Editing a helical minibinder against a U-box protein

The starting design is a 72-residue minibinder that lays its second helix along the target, U-box domain-containing protein 35-like from the 50 kb inversion clade.

Target sequence: MDRIQERDESNRSRHSSSSVVALAIKGNKKSKYVVQWALNKFVPEGMIVFKLIHVHAGIVGVPTPMGNLLPISQVRDDVAAAYRQEVEWQTNQMLLPFKKMCEQRKVHVDVVVIESDDVASAVAEEITKDGITKLVVGASSGGLFKSRTPGTPSTLSVNAFNLKCQFYIG

Starting design: MDEEERKERLRELKREARKFKKEFKEEMREYKKRKKNSGKSHFALDDLFDFILVFIEYRRYKREIKQLLEQQ

This is the structural model for those sequences.
Amino acid sequence: MDRIQERDESNRSRHSSSSVVALAIKGNKKSKYVVQWALNKFVPEGMIVFKLIHVHAGIVGVPTPMGNLLPISQVRDDVAAAYRQEVEWQTNQMLLPFKKMCEQRKVHVDVVVIESDDVASAVAEEITKDGITKLVVGASSGGLFKSRTPGTPSTLSVNAFNLKCQFYIG
Amino acid sequence: MDEEERKERLRELKREARKFKKEFKEEMREYKKRKKNSGKSHFALDDLFDFILVFIEYRRYKREIKQLLEQQ
């Protein structure tokens, strides 16, 4: 009588039986095609959960009405907090259509936003943390996960960080 | 969001944006007045930061309006 107890991620999968696919979402014009490609590729496999990973650079400046930037370390704390909240809001609004695309295809989706100046390392660390073995990136992002040796690919199995992970170019 | 909900949301956002634009213009006038009257820029940094806070909020409303218009 012992089903695995349902939790926050239970609507579409059980804990140990779902296949998780990470999608690195840059937030540019091509990002929706990356999501669409991943849905078309992986929905037929069944029992799929997506993790959308978006990495943005650290905030170093706050825009002013005069058209310049003030270093964020030099503004009052509430100004810095307000600007960080604006950036967070913009990021969530940018990611929302991608989350809805997945939900419309009945794919459970987790969204992770990471602040880092090293996109490839942040994504690699996140997928290693969860044991994710499939990562989709857009064509413009493929170089971020290669070694310094050129090469490139649109390849289905690139292990750029010594990860046991299949890489897909969407 | 259906068409009527979207139009109502736009009206609300435009009202909020006008409120913040009015506040932004008032802060600019106060900044200019203090600079003239003191003979030096002794307006407090707090006044500058208050001005930037209003600016940030106004930008957010304008961006949300832009997003809704692009969904047509």

At one end of the interface, binder Asp46 and Asp50 pair with target Arg76. In the middle, binder Phe49, Ile52, Leu53 and Ile56 cover the target surface around Val79 and Tyr83, while binder Phe24, Phe51 and Phe55 meet target Pro65. At the other end, binder Arg60, Arg63 and Glu64 lie near target Glu86, Trp89 and Gln90.

All structures and binding effects here come from calculation, not experiment. Each round edits the binder and compares it with the parent sequence, the best design so far.

Problem: What does p.Asp46Trp do in the second helix?

Solution: Predicted affinity is lower, so the edit is dropped. Asp46 forms a salt bridge and a backbone hydrogen bond with target Arg76, whereas tryptophan only rests against it. A bulky ring seems a poor substitute for a small polar partner.

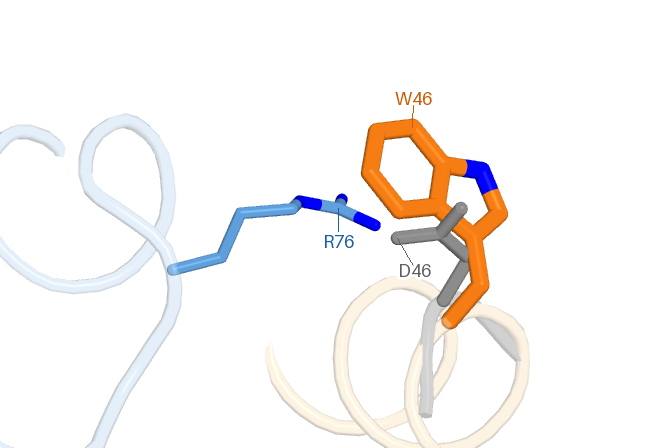
The p.Asp46Trp edit beside target Arg76, with the old side chain gray, the new one orange and target residues blue. The close-ups each come from a single predicted structure, whose polar contacts are dashed; only those that persist from model to model count as bonds in the text.

Problem: How does the binder respond to p.Arg60Asp?

Solution: This is a predicted loss and is not kept. Arg60 lies against target Trp89, and the variant cannot be placed reliably. Aspartate may be too short to cover the ring, and may be repelled by target Glu86.

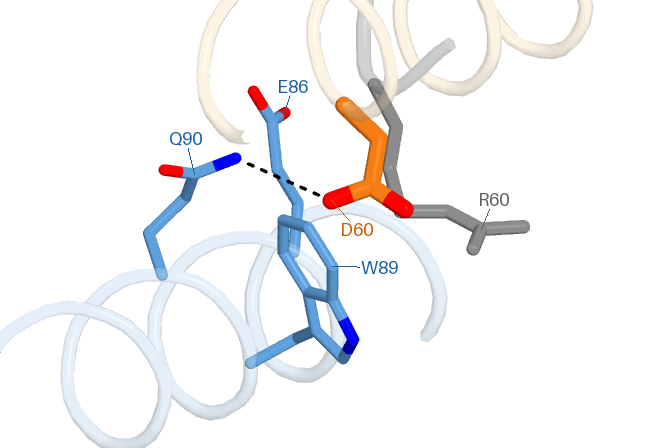
The p.Arg60Asp edit with target Glu86, Trp89 and Gln90.

Problem: What follows from adding a hydroxyl with p.Phe51Tyr?

Solution: Predicted affinity is about the same, and the parent sequence stays. Tyrosine does not maintain the contact of Phe51 with target Pro65. Binder Phe24 gains target Thr64 and Met66, and binder Lys25 also reaches Met66, perhaps compensating.

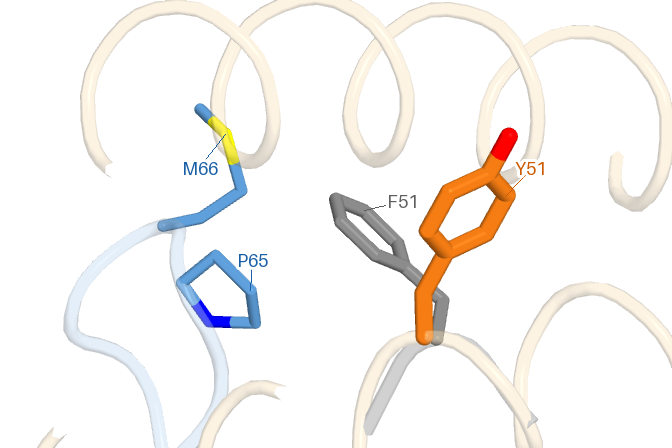
The p.Phe51Tyr edit with target Pro65 and Met66.

Problem: What is the effect of p.Ile56Glu, midway along the second helix?

Solution: The variant is expected to be a much weaker binder and is discarded. Ile56 nestles against target Tyr83 and Glu86, and with glutamate the modelled arrangement is uncertain. Burying a charge in place of a hydrophobic side chain is the likely cost.

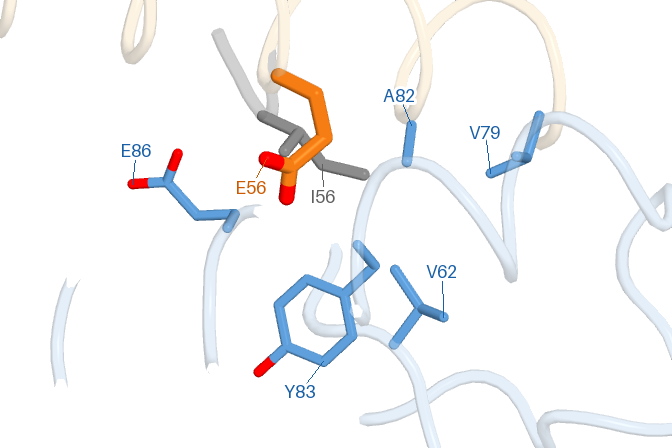
The p.Ile56Glu edit among target Val79, Ala82, Tyr83 and Glu86.

Problem: How do p.Phe55Ser and p.Ile56Arg fare together?

Solution: Predicted affinity falls, and neither is kept. The pair removes the ring covering target Pro63, Thr64 and Pro65 and the isoleucine against target Tyr83 and Glu86. No dependable model emerges; lost hydrophobic surface is a plausible cause, but the edits cannot be judged separately.

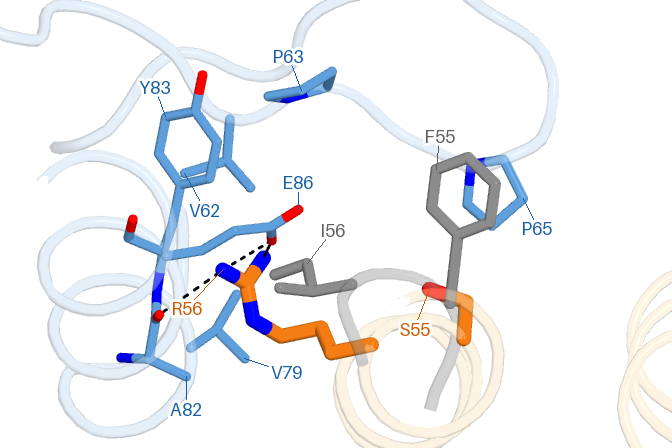
The p.Phe55Ser and p.Ile56Arg edits with target Pro63, Pro65, Tyr83 and Glu86.

Problem: What happens with p.Ile52Glu?

Solution: The result is a large predicted loss, so isoleucine stays. Ile52 touches target Thr64 and Val79, and the variant's position is unresolved. Glutamate would probably have to shed water here without finding a positive partner.

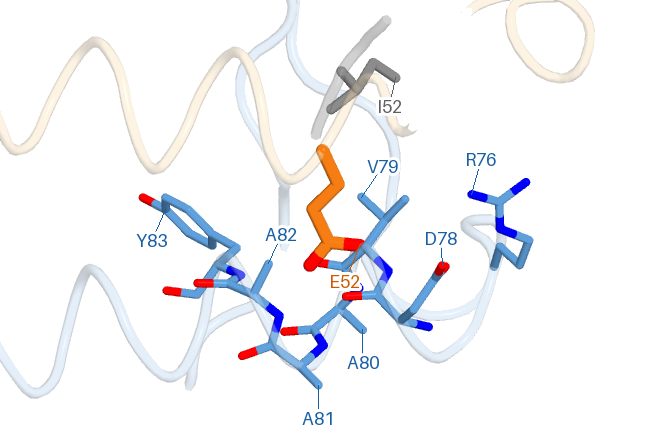
The p.Ile52Glu variant laid onto the earlier design's pose, near target Asp78, Val79 and Ala82.

Problem: What does a positive charge do in p.Ile56Lys?

Solution: Predicted affinity is far lower, and the edit is rejected. Lysine could in principle pair with target Glu86, yet no reliable arrangement replaces the fit of Ile56 against that residue and Tyr83. Since both charges fare badly, this site appears to need hydrophobic bulk.

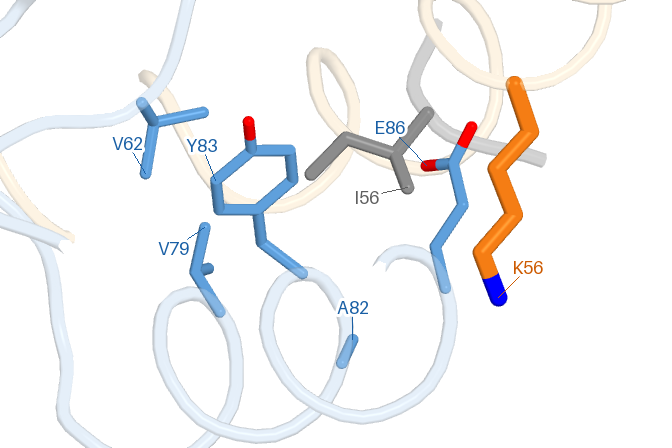
The p.Ile56Lys edit among target Val79, Ala82, Tyr83 and Glu86.

Problem: What comes of p.Phe55Lys?

Solution: Predicted binding is essentially unchanged, and the parent sequence stands. Lysine gives up the ring's contacts with target Pro63, Thr64 and Pro65. Binder Arg59 also leaves target Pro63, binder Arg63 replaces Arg60 on target Trp89, and binder Leu48 reaches target Met66. The ring seems less essential than its contacts suggest.

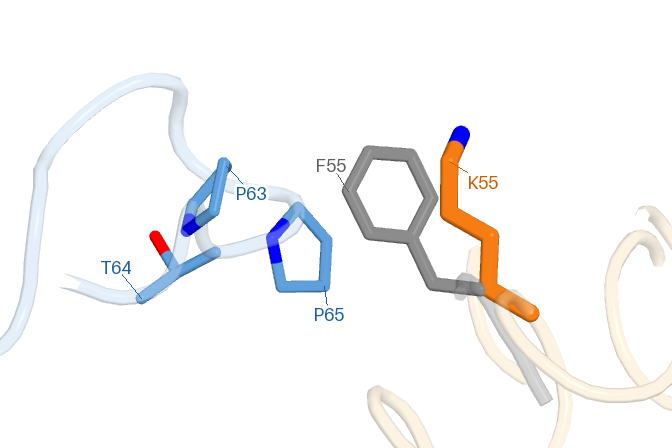
The p.Phe55Lys edit with target Pro63, Thr64 and Pro65.

Problem: What do p.Leu53Ile and p.Glu64Tyr do as a pair?

Solution: They make no clear difference to predicted affinity and are not adopted. Position 53 still touches target Asp78 and Val79, and position 64 still touches target Trp89. The new side chains apparently do the same jobs as the old.

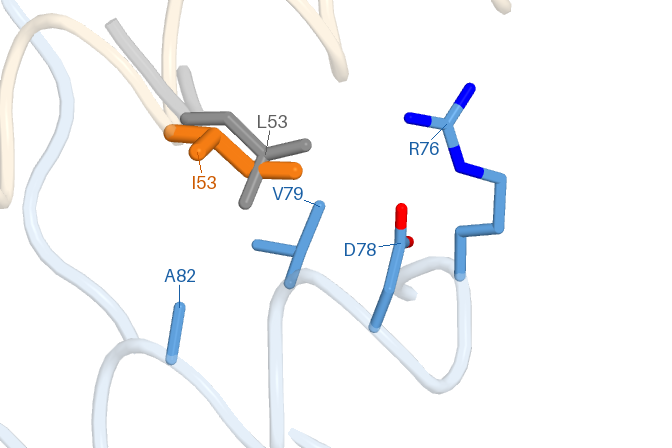
The p.Leu53Ile edit with target Asp78, Val79 and Ala82.

Problem: How does the combination of p.Arg59Tyr and p.Glu64Gly perform?

Solution: It is expected to be a weaker binder and is set aside. Arg59 rests on target Pro63 and Glu64 on target Trp89, while the variant's contacts are uncertain. Glycine can loosen a helix and tyrosine may fit poorly, so either could be responsible.

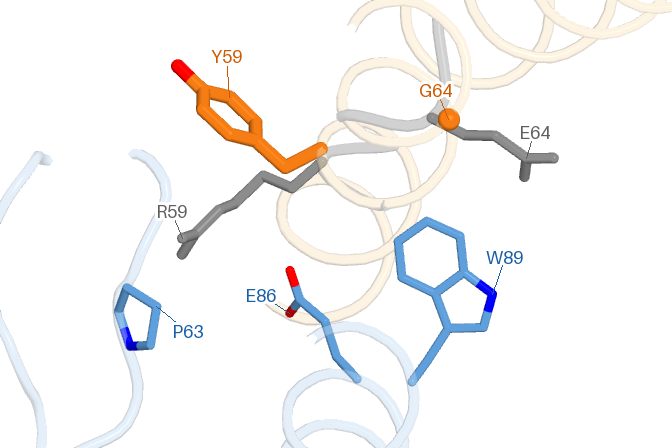
The p.Arg59Tyr and p.Glu64Gly variant laid onto the earlier design's pose, with target Pro63, Glu86 and Trp89.

Problem: What changes with p.Phe49Asn?

Solution: Predicted affinity holds level, so Phe49 stays. Asparagine loses target Val75 but keeps Arg76 and Val79, adding a hydrogen bond to the Arg76 backbone. Binder Gln67 gains a hydrogen bond to target Gln93, while binder Leu53 and Arg60 leave target Asp78 and Trp89 respectively. Polar gains may offset lost packing.

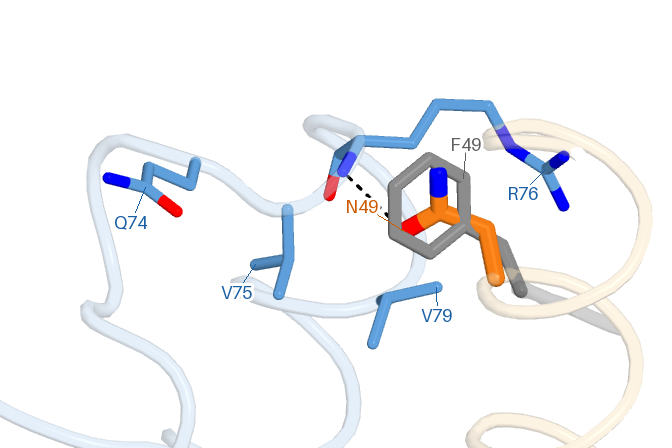
The p.Phe49Asn edit with target Val75, Arg76 and Val79.

Problem: What results from p.Asp50Pro with p.Phe55Pro?

Solution: The pair gives a predicted loss and is dropped. It removes a salt bridge to target Arg76 and the ring over target Pro63 to Pro65, and the modelled complex becomes doubtful. Prolines lack a backbone hydrogen-bond donor and may distort the helix.

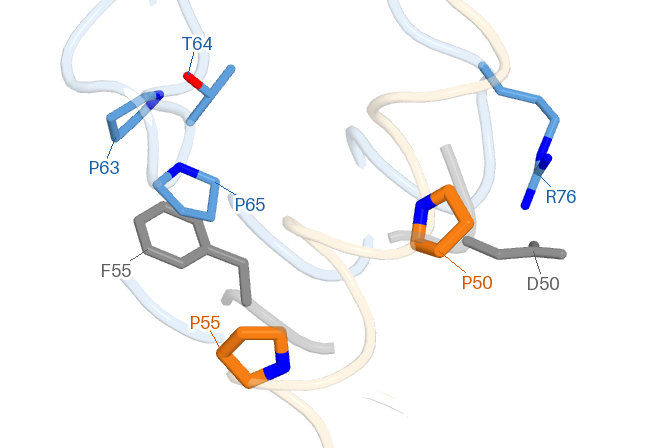
The p.Asp50Pro and p.Phe55Pro edits with target Pro63, Thr64, Pro65 and Arg76.

Problem: How does p.Phe51Leu affect binding?

Solution: It brings a predicted gain and enters the parent sequence. Leucine keeps the contact with target Pro65, and binder Met28 joins it. Binder Arg60 gains a salt bridge to target Glu86 and binder Arg63 reaches target Trp89, although binder Phe55 and Arg59 leave target Pro63. A smaller hydrophobic side chain may let the helices settle more snugly.

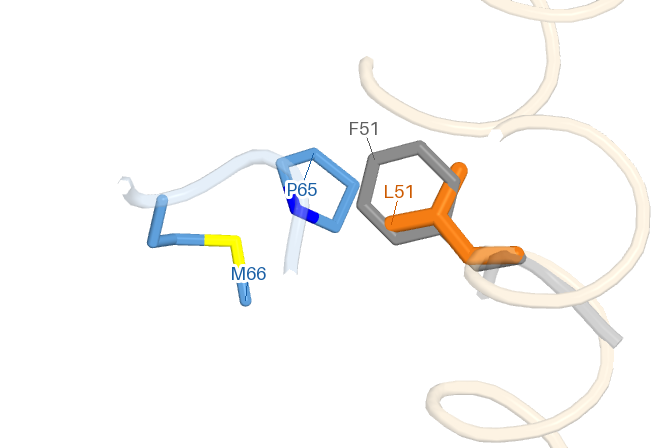
The p.Phe51Leu edit with target Pro65 and Met66.

Problem: What does p.Arg63Tyr do late in the second helix?

Solution: The variant is expected to be a stronger binder and becomes the parent sequence. Tyrosine gives up the salt bridge to target Glu86, but keeps contact with target Trp89 and Gln90 and hydrogen-bonds to the Gln90 backbone. Binder Phe55 and Arg59 return to target Pro63. A ring with a polar group seems to suit this partly aromatic, partly polar patch.

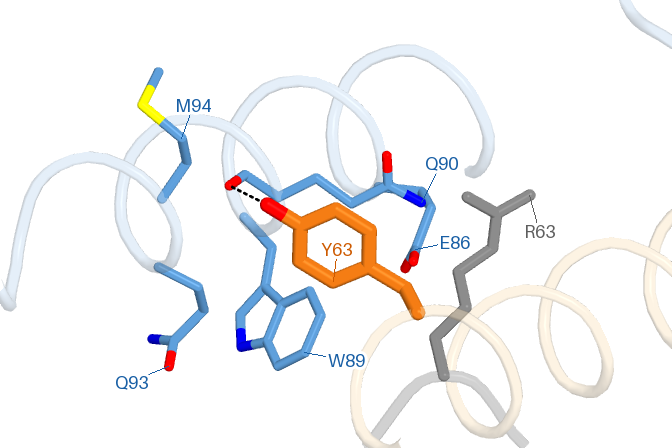
The p.Arg63Tyr edit with target Glu86, Trp89 and Gln90.

Problem: What is the effect of removing a charge with p.Asp46Asn?

Solution: Predicted affinity is much as before, and Asp46 remains. A hydrogen bond to target Arg76 replaces the salt bridge. The charge looks dispensable, possibly because binder Asp50 still pairs with that arginine.

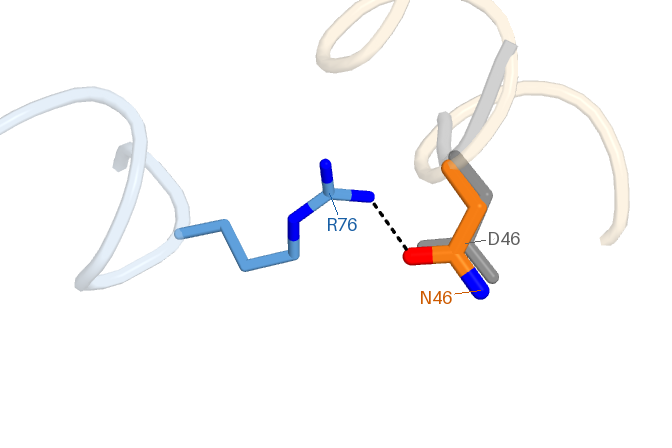
The p.Asp46Asn edit beside target Arg76.

Problem: What if p.Asp46Asn is combined with p.Arg60His?

Solution: There is no clear predicted gain or loss, and neither edit is carried forward. Asn46 now only grazes target Arg76. His60 keeps contact with target Glu86 and Trp89, trading the Glu86 salt bridge for a hydrogen bond, so it appears to cover much of arginine's role.

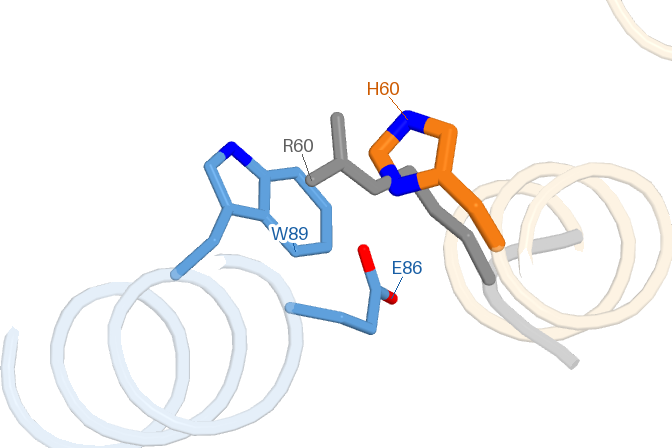
The p.Arg60His edit with target Glu86 and Trp89.

Problem: What do p.Phe24Val and p.Glu27Lys do in the first helix?

Solution: Predicted affinity is higher, and both join the parent sequence. Valine touches target Pro65 as phenylalanine does, and position 27 has no lasting target contact before or after. The contacts do not explain the gain, and neither edit can be credited alone.

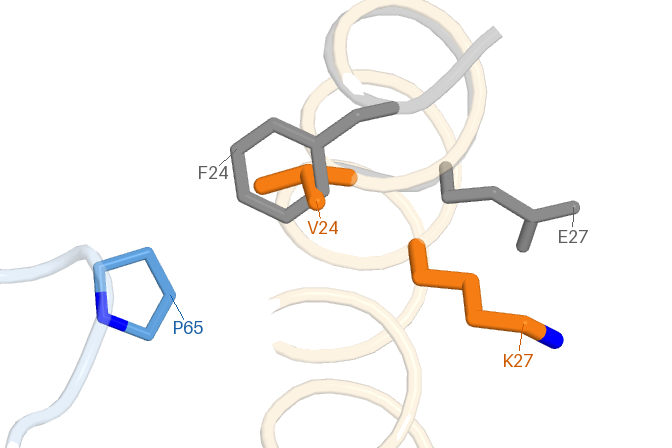
The p.Phe24Val and p.Glu27Lys edits with target Pro65.

Problem: How does p.Tyr63His compare?

Solution: Predicted binding is comparable, so tyrosine stays. Histidine also lies against target Trp89 and Gln90, and replaces the backbone hydrogen bond with bonds to target Glu86 and Gln90. Binder Arg59 takes over the Glu86 salt bridge from binder Arg60, which also leaves Trp89, and binder Ile56 loses Glu86. Either polar ring seems to serve.

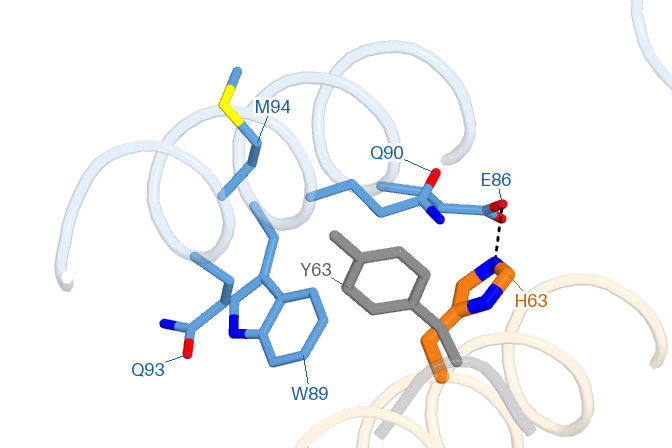
The p.Tyr63His edit with target Glu86, Trp89 and Gln90.

The best design carries p.Phe24Val, p.Glu27Lys, p.Phe51Leu and p.Arg63Tyr. It is expected to be a much stronger binder than the start, and its interface is modelled with confidence.

Final design: MDEEERKERLRELKREARKFKKEVKEKMREYKKRKKNSGKSHFALDDLFDLILVFIEYRRYKYEIKQLLEQQ

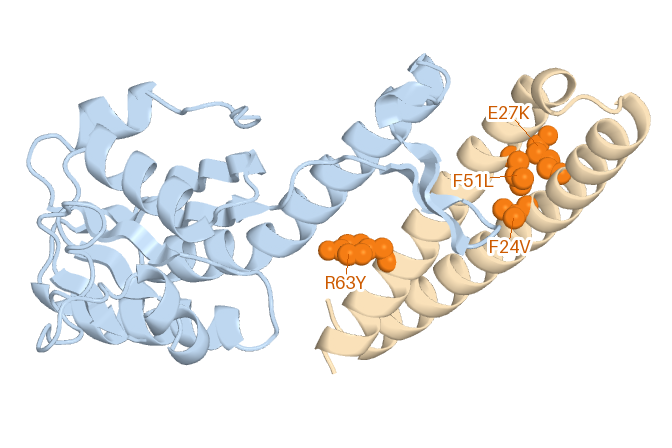
The whole final complex, with the target pale blue, the binder pale orange and side chains that differ from the start as orange spheres.

The predictions favor a hydrophobic center, with binder Ile52 and Ile56 against target Thr64, Val79, Ala82 and Tyr83. Around target Pro65 they favor leucine at binder position 51, supported by Met28 and by Val24, which is tested only together with Lys27. Near target Glu86, Trp89 and Gln90, they favor tyrosine or histidine at binder position 63 and arginine at 60, where histidine also appears tolerated. Target Arg76 is served by binder Asp50 and a small polar residue at 46, while binder positions 49 and 55 allow more freedom.

Above all, the predictions argue against charges at binder positions 52 and 56. They also disfavor tryptophan at 46, aspartate at 60 and, on evidence from paired edits only, proline or glycine within the binding helix.